Interviewer: What surface of the target does the binder cover?

Designer: A patch of loops and short helices beside a strand, mixing hydrophobic and acidic side chains, on a bacterial DUF2442 domain-containing protein. All structures and outcomes here are computer predictions, not measurements.

Interviewer: The target is: MLHLIKQINRVEPFKLNVLFNTGETKTVDLNQKLIDWSRSENSKFKDLLNPDYFMTVKLNTDLETVYWDNGIDFCPDSLYDWGK

The starting binder is: SYTYEEELTPEEVYEIMKEIAEEIKKKPSKKLYFRLKDEEGNKMHPVVDEDGEIIGTASYIYPLNEEGEQLEFKKENLDKFEGVKFRLDVFVN

Predicted structure:
Amino acid sequence: MLHLIKQINRVEPFKLNVLFNTGETKTVDLNQKLIDWSRSENSKFKDLLNPDYFMTVKLNTDLETVYWDNGIDFCPDSLYDWGK
Amino acid sequence: SYTYEEELTPEEVYEIMKEIAEEIKKKPSKKLYFRLKDEEGNKMHPVVDEDGEIIGTASYIYPLNEEGEQLEFKKENLDKFEGVKFRLDVFVN
Repeated sequence: MLHLIKQINRVEPFKLNVLFNTGETKTVDLNQKLIDWSRSENSKFKDLLNPDYFMTVKLNTDLETVYWDNGIDFCPDSLYDWGK
Repeated sequence: SYTYEEELTPEEVYEIMKEIAEEIKKKPSKKLYFRLKDEEGNKMHPVVDEDGEIIGTASYIYPLNEEGEQLEFKKENLDKFEGVKFRLDVFVN
């Protein structure tokens, strides 16, 4: 089944609580993934490790997932798998 | 919805998605979704508009870019996925 994000309920550095199209609510902890992905000096993921910037996350209604203005987004099916 | 059983090259995926999008635009009340999975289980969610253009993806991460950058699956980036094999799932609502 394809999972899609309908709503962002709550944001904390570096966690997202989101509502999926299944009616399930999950919290996704991105902290370690952002650290792992930020090892390159040019990585845009480094911007997300700034707590104030992380809090600016938005919902993209066309992709039905979360994104930031610097161009980072995530596959909603991956967020579903990572979430608890 | 249906799944392509064979692993596909990036070029094959692009052409299949384009062909399906052209068929679906004849039925504008339908919404089309694609899901790509590589051999390691990494996923992308390409989105196409009503004209069959891929307008964005929730990106593919690691190991495609050693600089840690997200890559979008679209025509100008196909060479950046060289050697990657995908399984394709298609969903129509």

Each trial makes replacements in the binder's running best. Is combining Lys31Arg, Tyr33Phe, Val47Ile and Gln70Lys favourable?

Designer: No, it is predicted to be unfavourable. Originally, Lys31 and Tyr33 both bond to target Glu64, Val47 meets target Leu63, and Gln70 bonds to the backbone of target Asp73. Phenylalanine lacks tyrosine's bonding hydroxyl, but the variant has no reliable placement, so the cause is unclear.

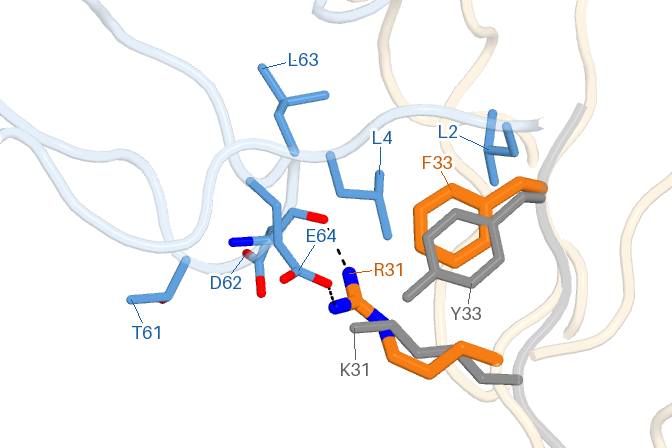
Tyr33Phe and Lys31Arg near target Leu2, Leu4 and Glu64, with old side chains gray, new ones orange and target residues blue. Throughout, dashed lines are the polar contacts of just the one model drawn; the text counts only contacts that most of the models share.

Interviewer: True or false: Pro46Phe costs some binding.

Designer: False; predicted binding improves greatly, making this the running best. Neither residue holds a target contact, though neighbouring His45 gains a hydrogen bond to the backbone of target Leu63. Proline disrupts strand hydrogen bonding, so removing it may steady this second strand.

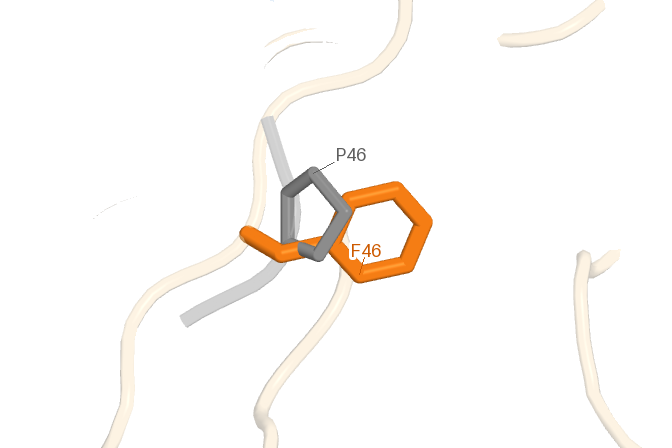
Pro46Phe, with no target residue near enough to draw.

Interviewer: Should I expect Ala58Glu to boost binding?

Designer: No, expect essentially no change, so alanine stays. Both residues bond to target Asp73 through their own backbone, which may make this loop side chain secondary.

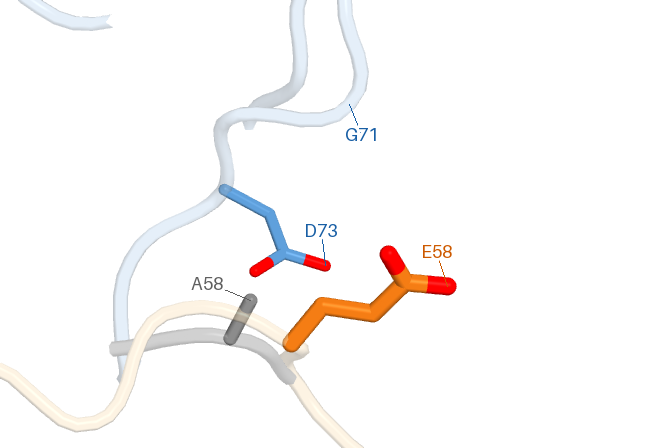
Ala58Glu beside target Gly71 and Asp73.

Interviewer: Is Gln70Arg a favourable change?

Designer: It is predicted to be neutral and isn't kept. Glutamine rests against target Phe45 and bonds to the backbone of target Asp73; arginine forms a salt bridge with that aspartate instead, apparently an even trade.

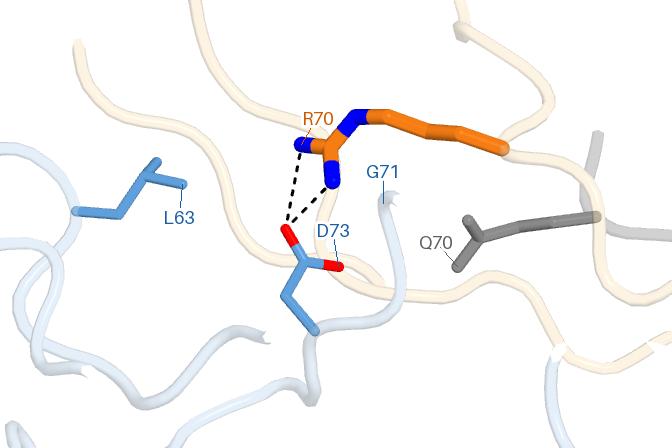
Gln70Arg near target Gly71 and Asp73, with the old binder laid onto the new pose.

Interviewer: True or false: Arg35Trp, Val47His, Ser59Gly and Glu67Ser together cost binding.

Designer: True, much predicted binding is lost. Trp35 still touches target Asp77 but lacks arginine's salt bridge there and its bond to target Met1. His47 only grazes target Leu63, Gly59 gives up serine's bond to target Cys75, and Ser67 loses a faint contact. The damage may be shared.

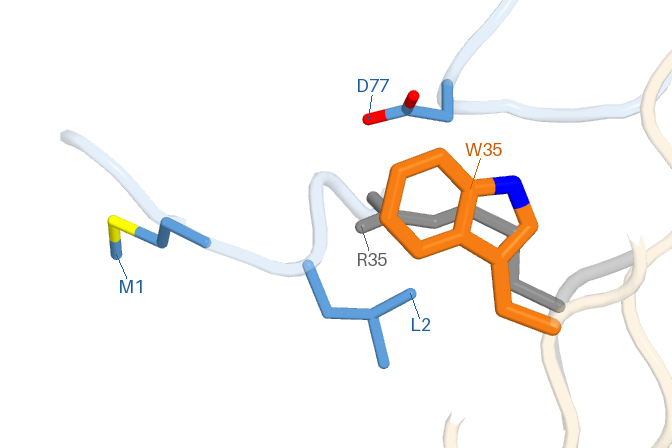
Arg35Trp beside target Met1, Leu2 and Asp77.

Interviewer: Should I expect a boost from Tyr2Lys, Arg35Asn, Ala58Gln and Glu66Pro?

Designer: Yes, a boost is predicted, and all four enter the running best. Asn35 gives up the salt bridge to target Asp77, so that bridge looks dispensable. Position 2 stays off the interface, Gln58 keeps its backbone bond, and Pro66 only brushes the target. Binder Ser59 gains bonds to target Gly71 and Asp73, perhaps because its loop settles differently, but no single replacement can take credit.

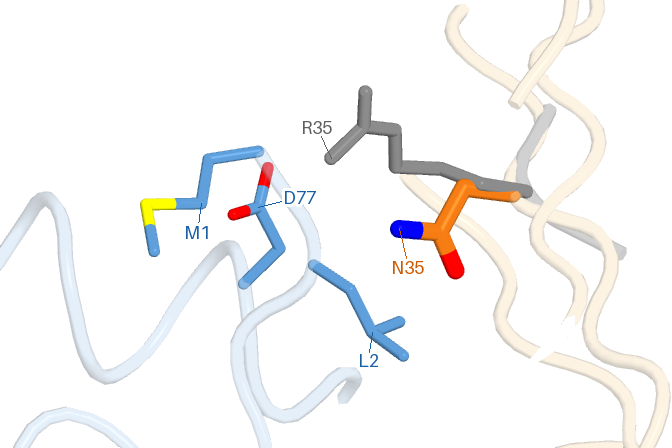
Arg35Asn beside target Met1, Leu2 and Asp77.

Interviewer: Are Lys31Phe, His45Phe, Thr57Ile and Glu67Thr favourable together?

Designer: No, they are predicted to be very unfavourable, with no dependable bound structure. In the running best, Lys31 pairs with target Glu64, His45 bonds to target Leu63, Thr57 meets target Asp73, and Glu67 bonds to target Lys44, backbone to backbone. Three polar side chains turn hydrophobic, which may suit this acidic surface poorly.

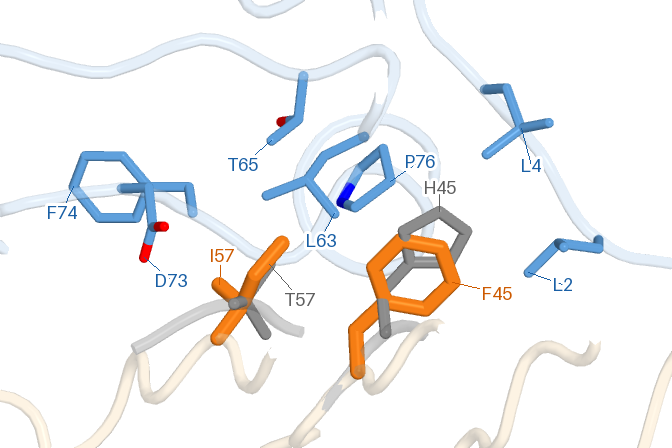
His45Phe and Thr57Ile near target Leu63, Asp73 and Pro76.

Interviewer: True or false: Lys31Glu with Val47Thr costs binding.

Designer: False; predicted binding is retained, though neither is adopted. Glu31 abandons lysine's bonds to target Asp62 and Glu64, suggesting they are expendable. Threonine, shaped much like valine, still sits against target Leu63.

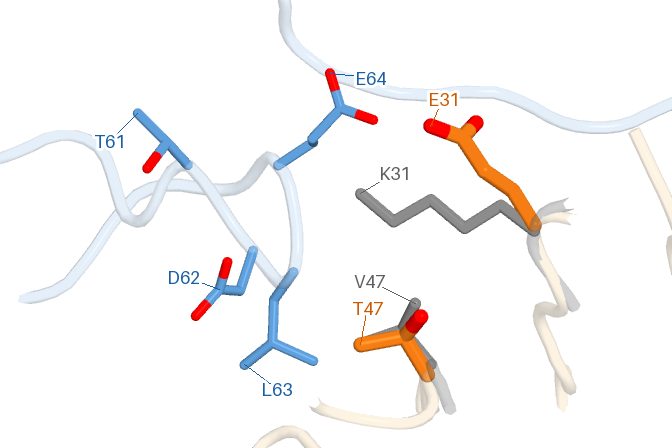
Val47Thr and Lys31Glu near target Asp62, Leu63 and Glu64.

Interviewer: Should I expect His45Val, Thr57Lys, Ile61Trp and Gly68Val to boost binding?

Designer: No, expect a steep decline. Val45 still touches target Cys75 and Pro76 but loses histidine's hold on target Leu63. Lys57 loosens from target Asp73, Trp61 leaves target Trp37 and Phe45, and Val68 loses glycine's faint contacts. Several supports weaken at once, so blame is uncertain.

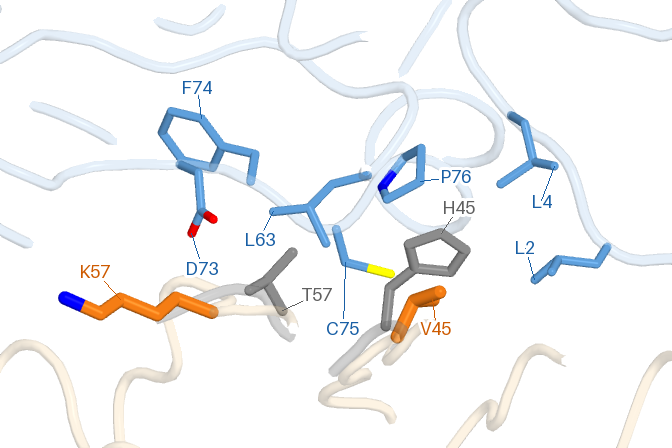
His45Val and Thr57Lys near target Leu63, Asp73, Cys75 and Pro76.

Interviewer: Is the set Tyr33Arg, Asn35Arg, Gln58Lys and Ser59Ala favourable?

Designer: It is neutral in the prediction, so the running best stands. Arg33 keeps tyrosine's packing on target Leu2 and Leu4 and forms a salt bridge with target Glu64, which binder Lys31 releases. Arg35 regains target Asp77 and Lys58 keeps the backbone bond, but Ala59 loses all of serine's contacts. Gains and losses may cancel.

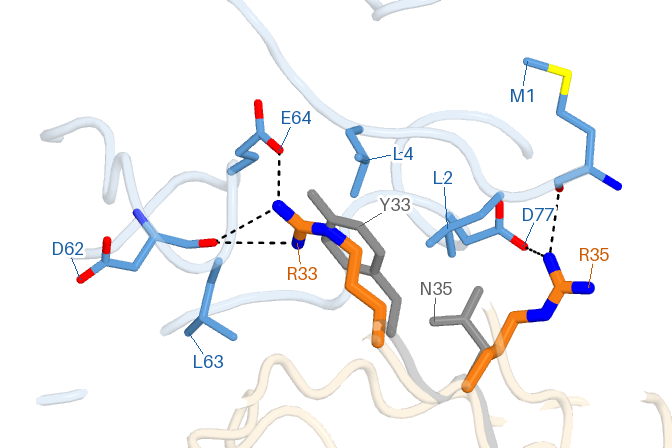
Tyr33Arg and Asn35Arg near target Leu2, Leu4, Glu64 and Asp77.

Interviewer: True or false: Tyr33Asn, Lys43Asn, Ser59Ile and Pro66Val cost binding.

Designer: True, and the predicted loss is large. The shorter Asn33 misses target Leu2 and Glu64. Asn43 bonds to target Ser78 but lacks lysine's salt bridges to target Asp77 and Asp81. Ile59 loses serine's hydrogen bonds, and Val66 drifts clear. Lost reach and charge plausibly both matter.

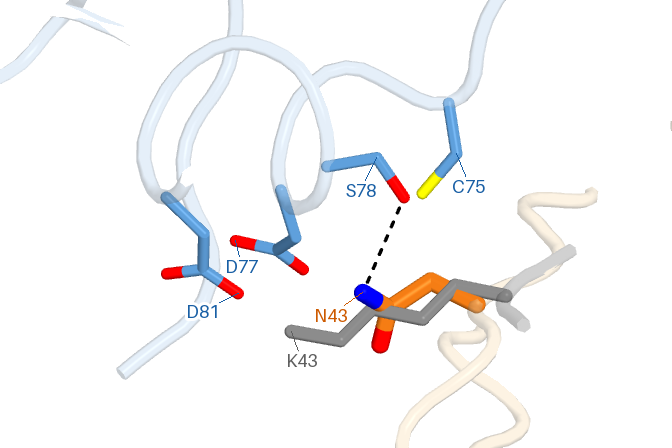
Lys43Asn beside target Asp77, Ser78 and Asp81.

Interviewer: Should I expect Glu67Asn to boost binding?

Designer: No, expect about the same, so glutamate stays. Asparagine keeps the backbone bond to target Lys44 and adds contacts with target Ser40, Asn42 and Ser43. Extra contacts on this loop seem to add little.

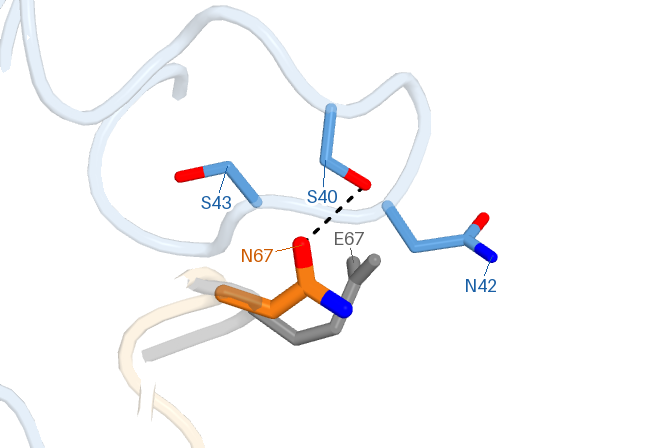
Glu67Asn beside target Ser40, Asn42 and Ser43.

Interviewer: Would Lys43Leu, Val47Phe, Ser59Met and Glu67Ala be favourable?

Designer: No, they are predicted to be unfavourable. Leu43 preserves the packing on target Cys75 and Asp77 but cannot form salt bridges. Met59 swaps hydrogen bonds for contact with target Phe45, and Ala67 loses the backbone bond. Phe47 adds contact with target Asp62, but extra packing apparently cannot repay the polar losses.

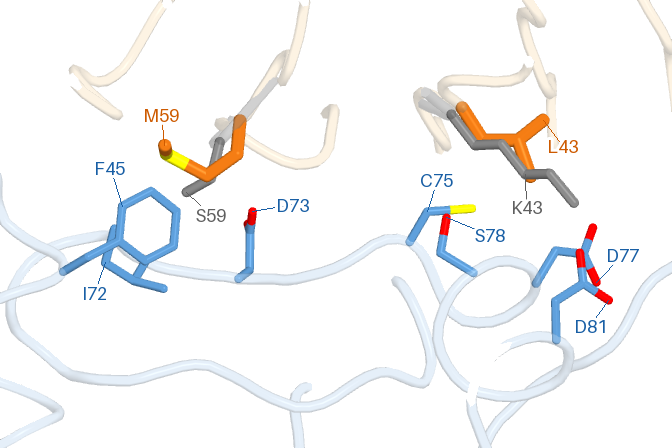
Ser59Met and Lys43Leu near target Phe45, Asp73, Asp77 and Asp81.

Interviewer: True or false: His45Tyr with Ile55Thr costs binding.

Designer: True, predicted binding falls sharply. Tyr45 keeps histidine's contacts and adds target Leu4, while Thr55 loses a light touch on target Leu63. That hardly explains the drop, though binder Ser59 also loses its bond to target Gly71, so the larger ring may shift the fit.

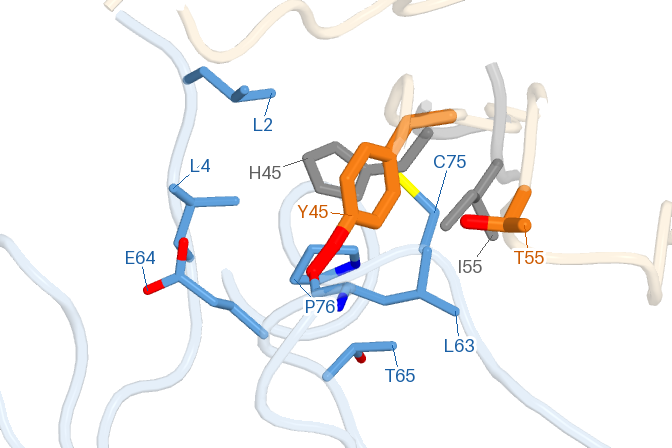
His45Tyr and Ile55Thr near target Leu4, Leu63, Cys75 and Pro76.

Interviewer: Should I expect a boost from Lys26Asp and Tyr33Arg?

Designer: Yes, a boost is predicted, and both join the running best. Position 26, in the helix, has no target contact either way. Arg33 lies against target Leu2 and Leu4 as tyrosine does, while its charged tip pairs with target Glu64 and bonds to the backbone of target Asp62 and Leu63. Binder Lys31 and His45 give up their bonds there. Arginine suits this mixed patch, but its earlier set was neutral, and Asp26 may contribute.

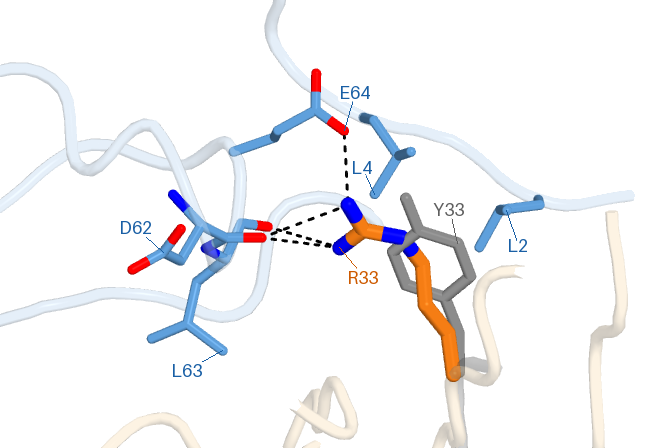
Tyr33Arg among target Leu2, Leu4, Asp62, Leu63 and Glu64.

Interviewer: Are Lys43Arg, Thr57Ser, Glu67Pro and Glu69Gly favourable?

Designer: No, they are predicted to be strongly unfavourable. Arg43 keeps the salt bridge to target Asp81 but loses the one to target Asp77. Ser57 loses threonine's packing on target Leu63, Asp73 and Phe74, Pro67 loses the bonds to target Ser40 and Lys44, and Gly69 gains only glancing contacts. Keeping the charge at 43 doesn't rescue this combination.

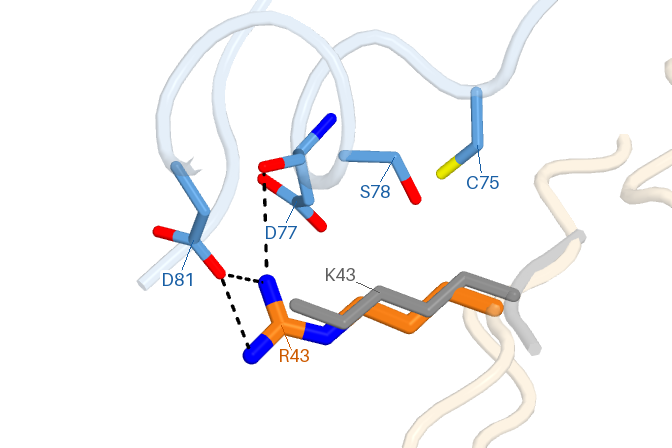
Lys43Arg beside target Cys75, Asp77 and Asp81.

Interviewer: True or false: Lys43Glu, Gly56Gln, Ser59Ala and Phe91Glu cost binding.

Designer: True; the predicted loss is severe, and no trustworthy pose emerges. Glu43 would face the two target aspartates that lysine pairs with, and Glu91 would put charge where phenylalanine meets target Leu2. Either could hurt, as could bulk at Gly56, close to target Leu63. Ser59 already lacks steady contacts in this running best.

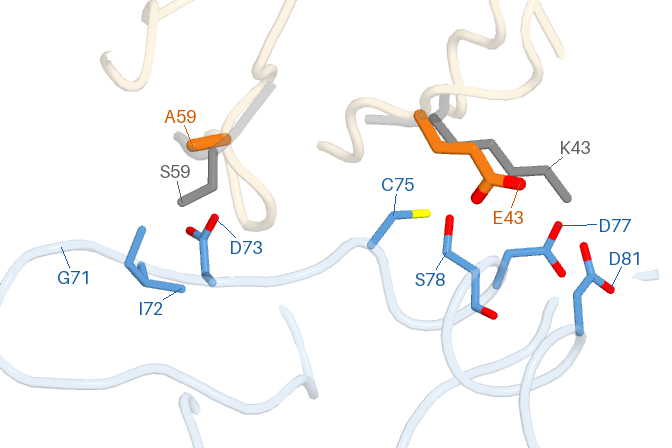
Lys43Glu and Ser59Ala near target Asp73, Asp77 and Asp81, with the variant laid onto the earlier design's pose.

Interviewer: Should I expect His45Tyr, Thr57Asn, Ser59Phe and Ile61Leu to boost binding?

Designer: No, expect a large decline. Tyr45 and Asn57 both bond to target Asp73, but the former leaves target Leu4 and the latter leaves target Leu63 and Phe74. Phe59 finds no partner, and Leu61 gains target Trp37. Meanwhile binder Arg33 and Lys43 each lose a salt bridge, suggesting that the new contacts displace better ones.

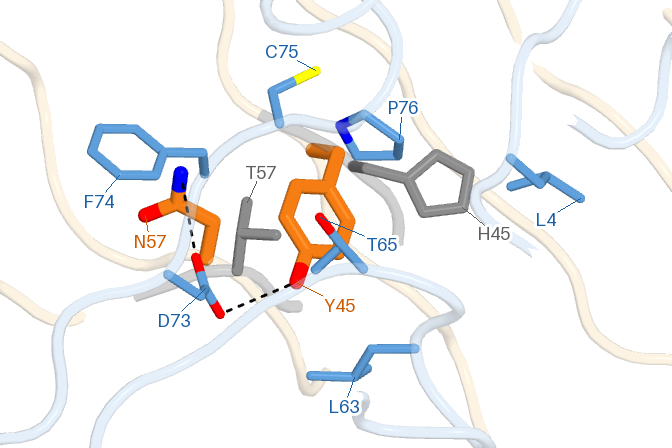
His45Tyr and Thr57Asn near target Leu63, Thr65, Asp73 and Phe74.

Interviewer: Is Lys43Trp a favourable change?

Designer: No, it is predicted to be very unfavourable. Tryptophan covers target Cys75, Asp77 and Ser78 but loses both salt bridges. As the only replacement here, it shows that position 43 matters, probably because lysine supplies a slender, positive partner for the aspartates.

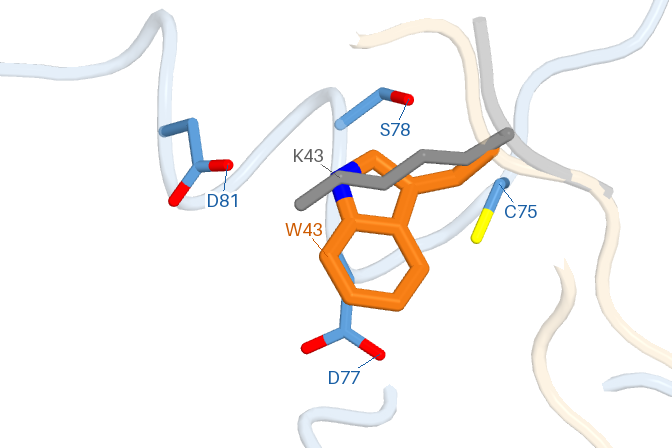
Lys43Trp beside target Cys75, Asp77, Ser78 and Asp81.

Interviewer: Which design is best overall?

Designer: The one carrying Pro46Phe, then Tyr2Lys, Arg35Asn, Ala58Gln and Glu66Pro, then Lys26Asp and Tyr33Arg. It is predicted to bind far better than the start, with a confidently modelled interface.

Its sequence is: SKTYEEELTPEEVYEIMKEIAEEIKDKPSKKLRFNLKDEEGNKMHFVVDEDGEIIGTQSYIYPLNPEGEQLEFKKENLDKFEGVKFRLDVFVN

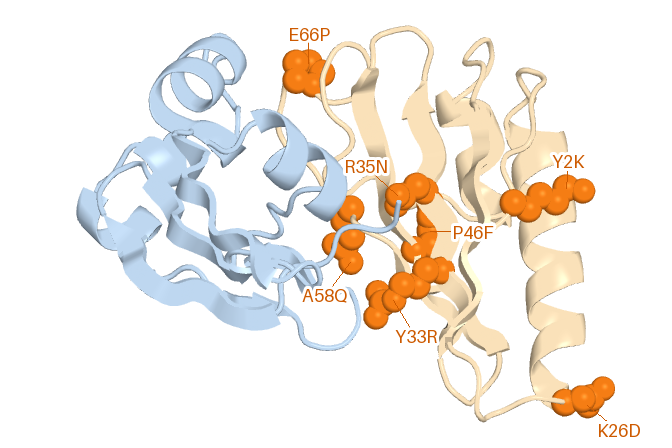
The final complex, with the target pale blue, the binder pale orange and side chains that differ from the start as orange spheres.

Interviewer: What does this target want from a binder?

Designer: The predictions favour long, positive side chains on the binder's strands: Lys43 for target Asp77 and Asp81, and Arg33 for target Glu64 and the leucines nearby. Between them they favour His45 against target Leu4, Leu63, Cys75 and Pro76, with phenylalanine rather than proline next door at 46. Binder Val47, Ile55 and Thr57 supply branched side chains around target Leu63, and Phe91 covers target Leu2. Loop positions 58 and 67 contribute backbone bonds and tolerate some substitution.

The predictions argue against replacing Lys43 and, less directly, His45 or Thr57, since those two change only in company. Above all, they discourage trading the salt bridges at 43 for more packing.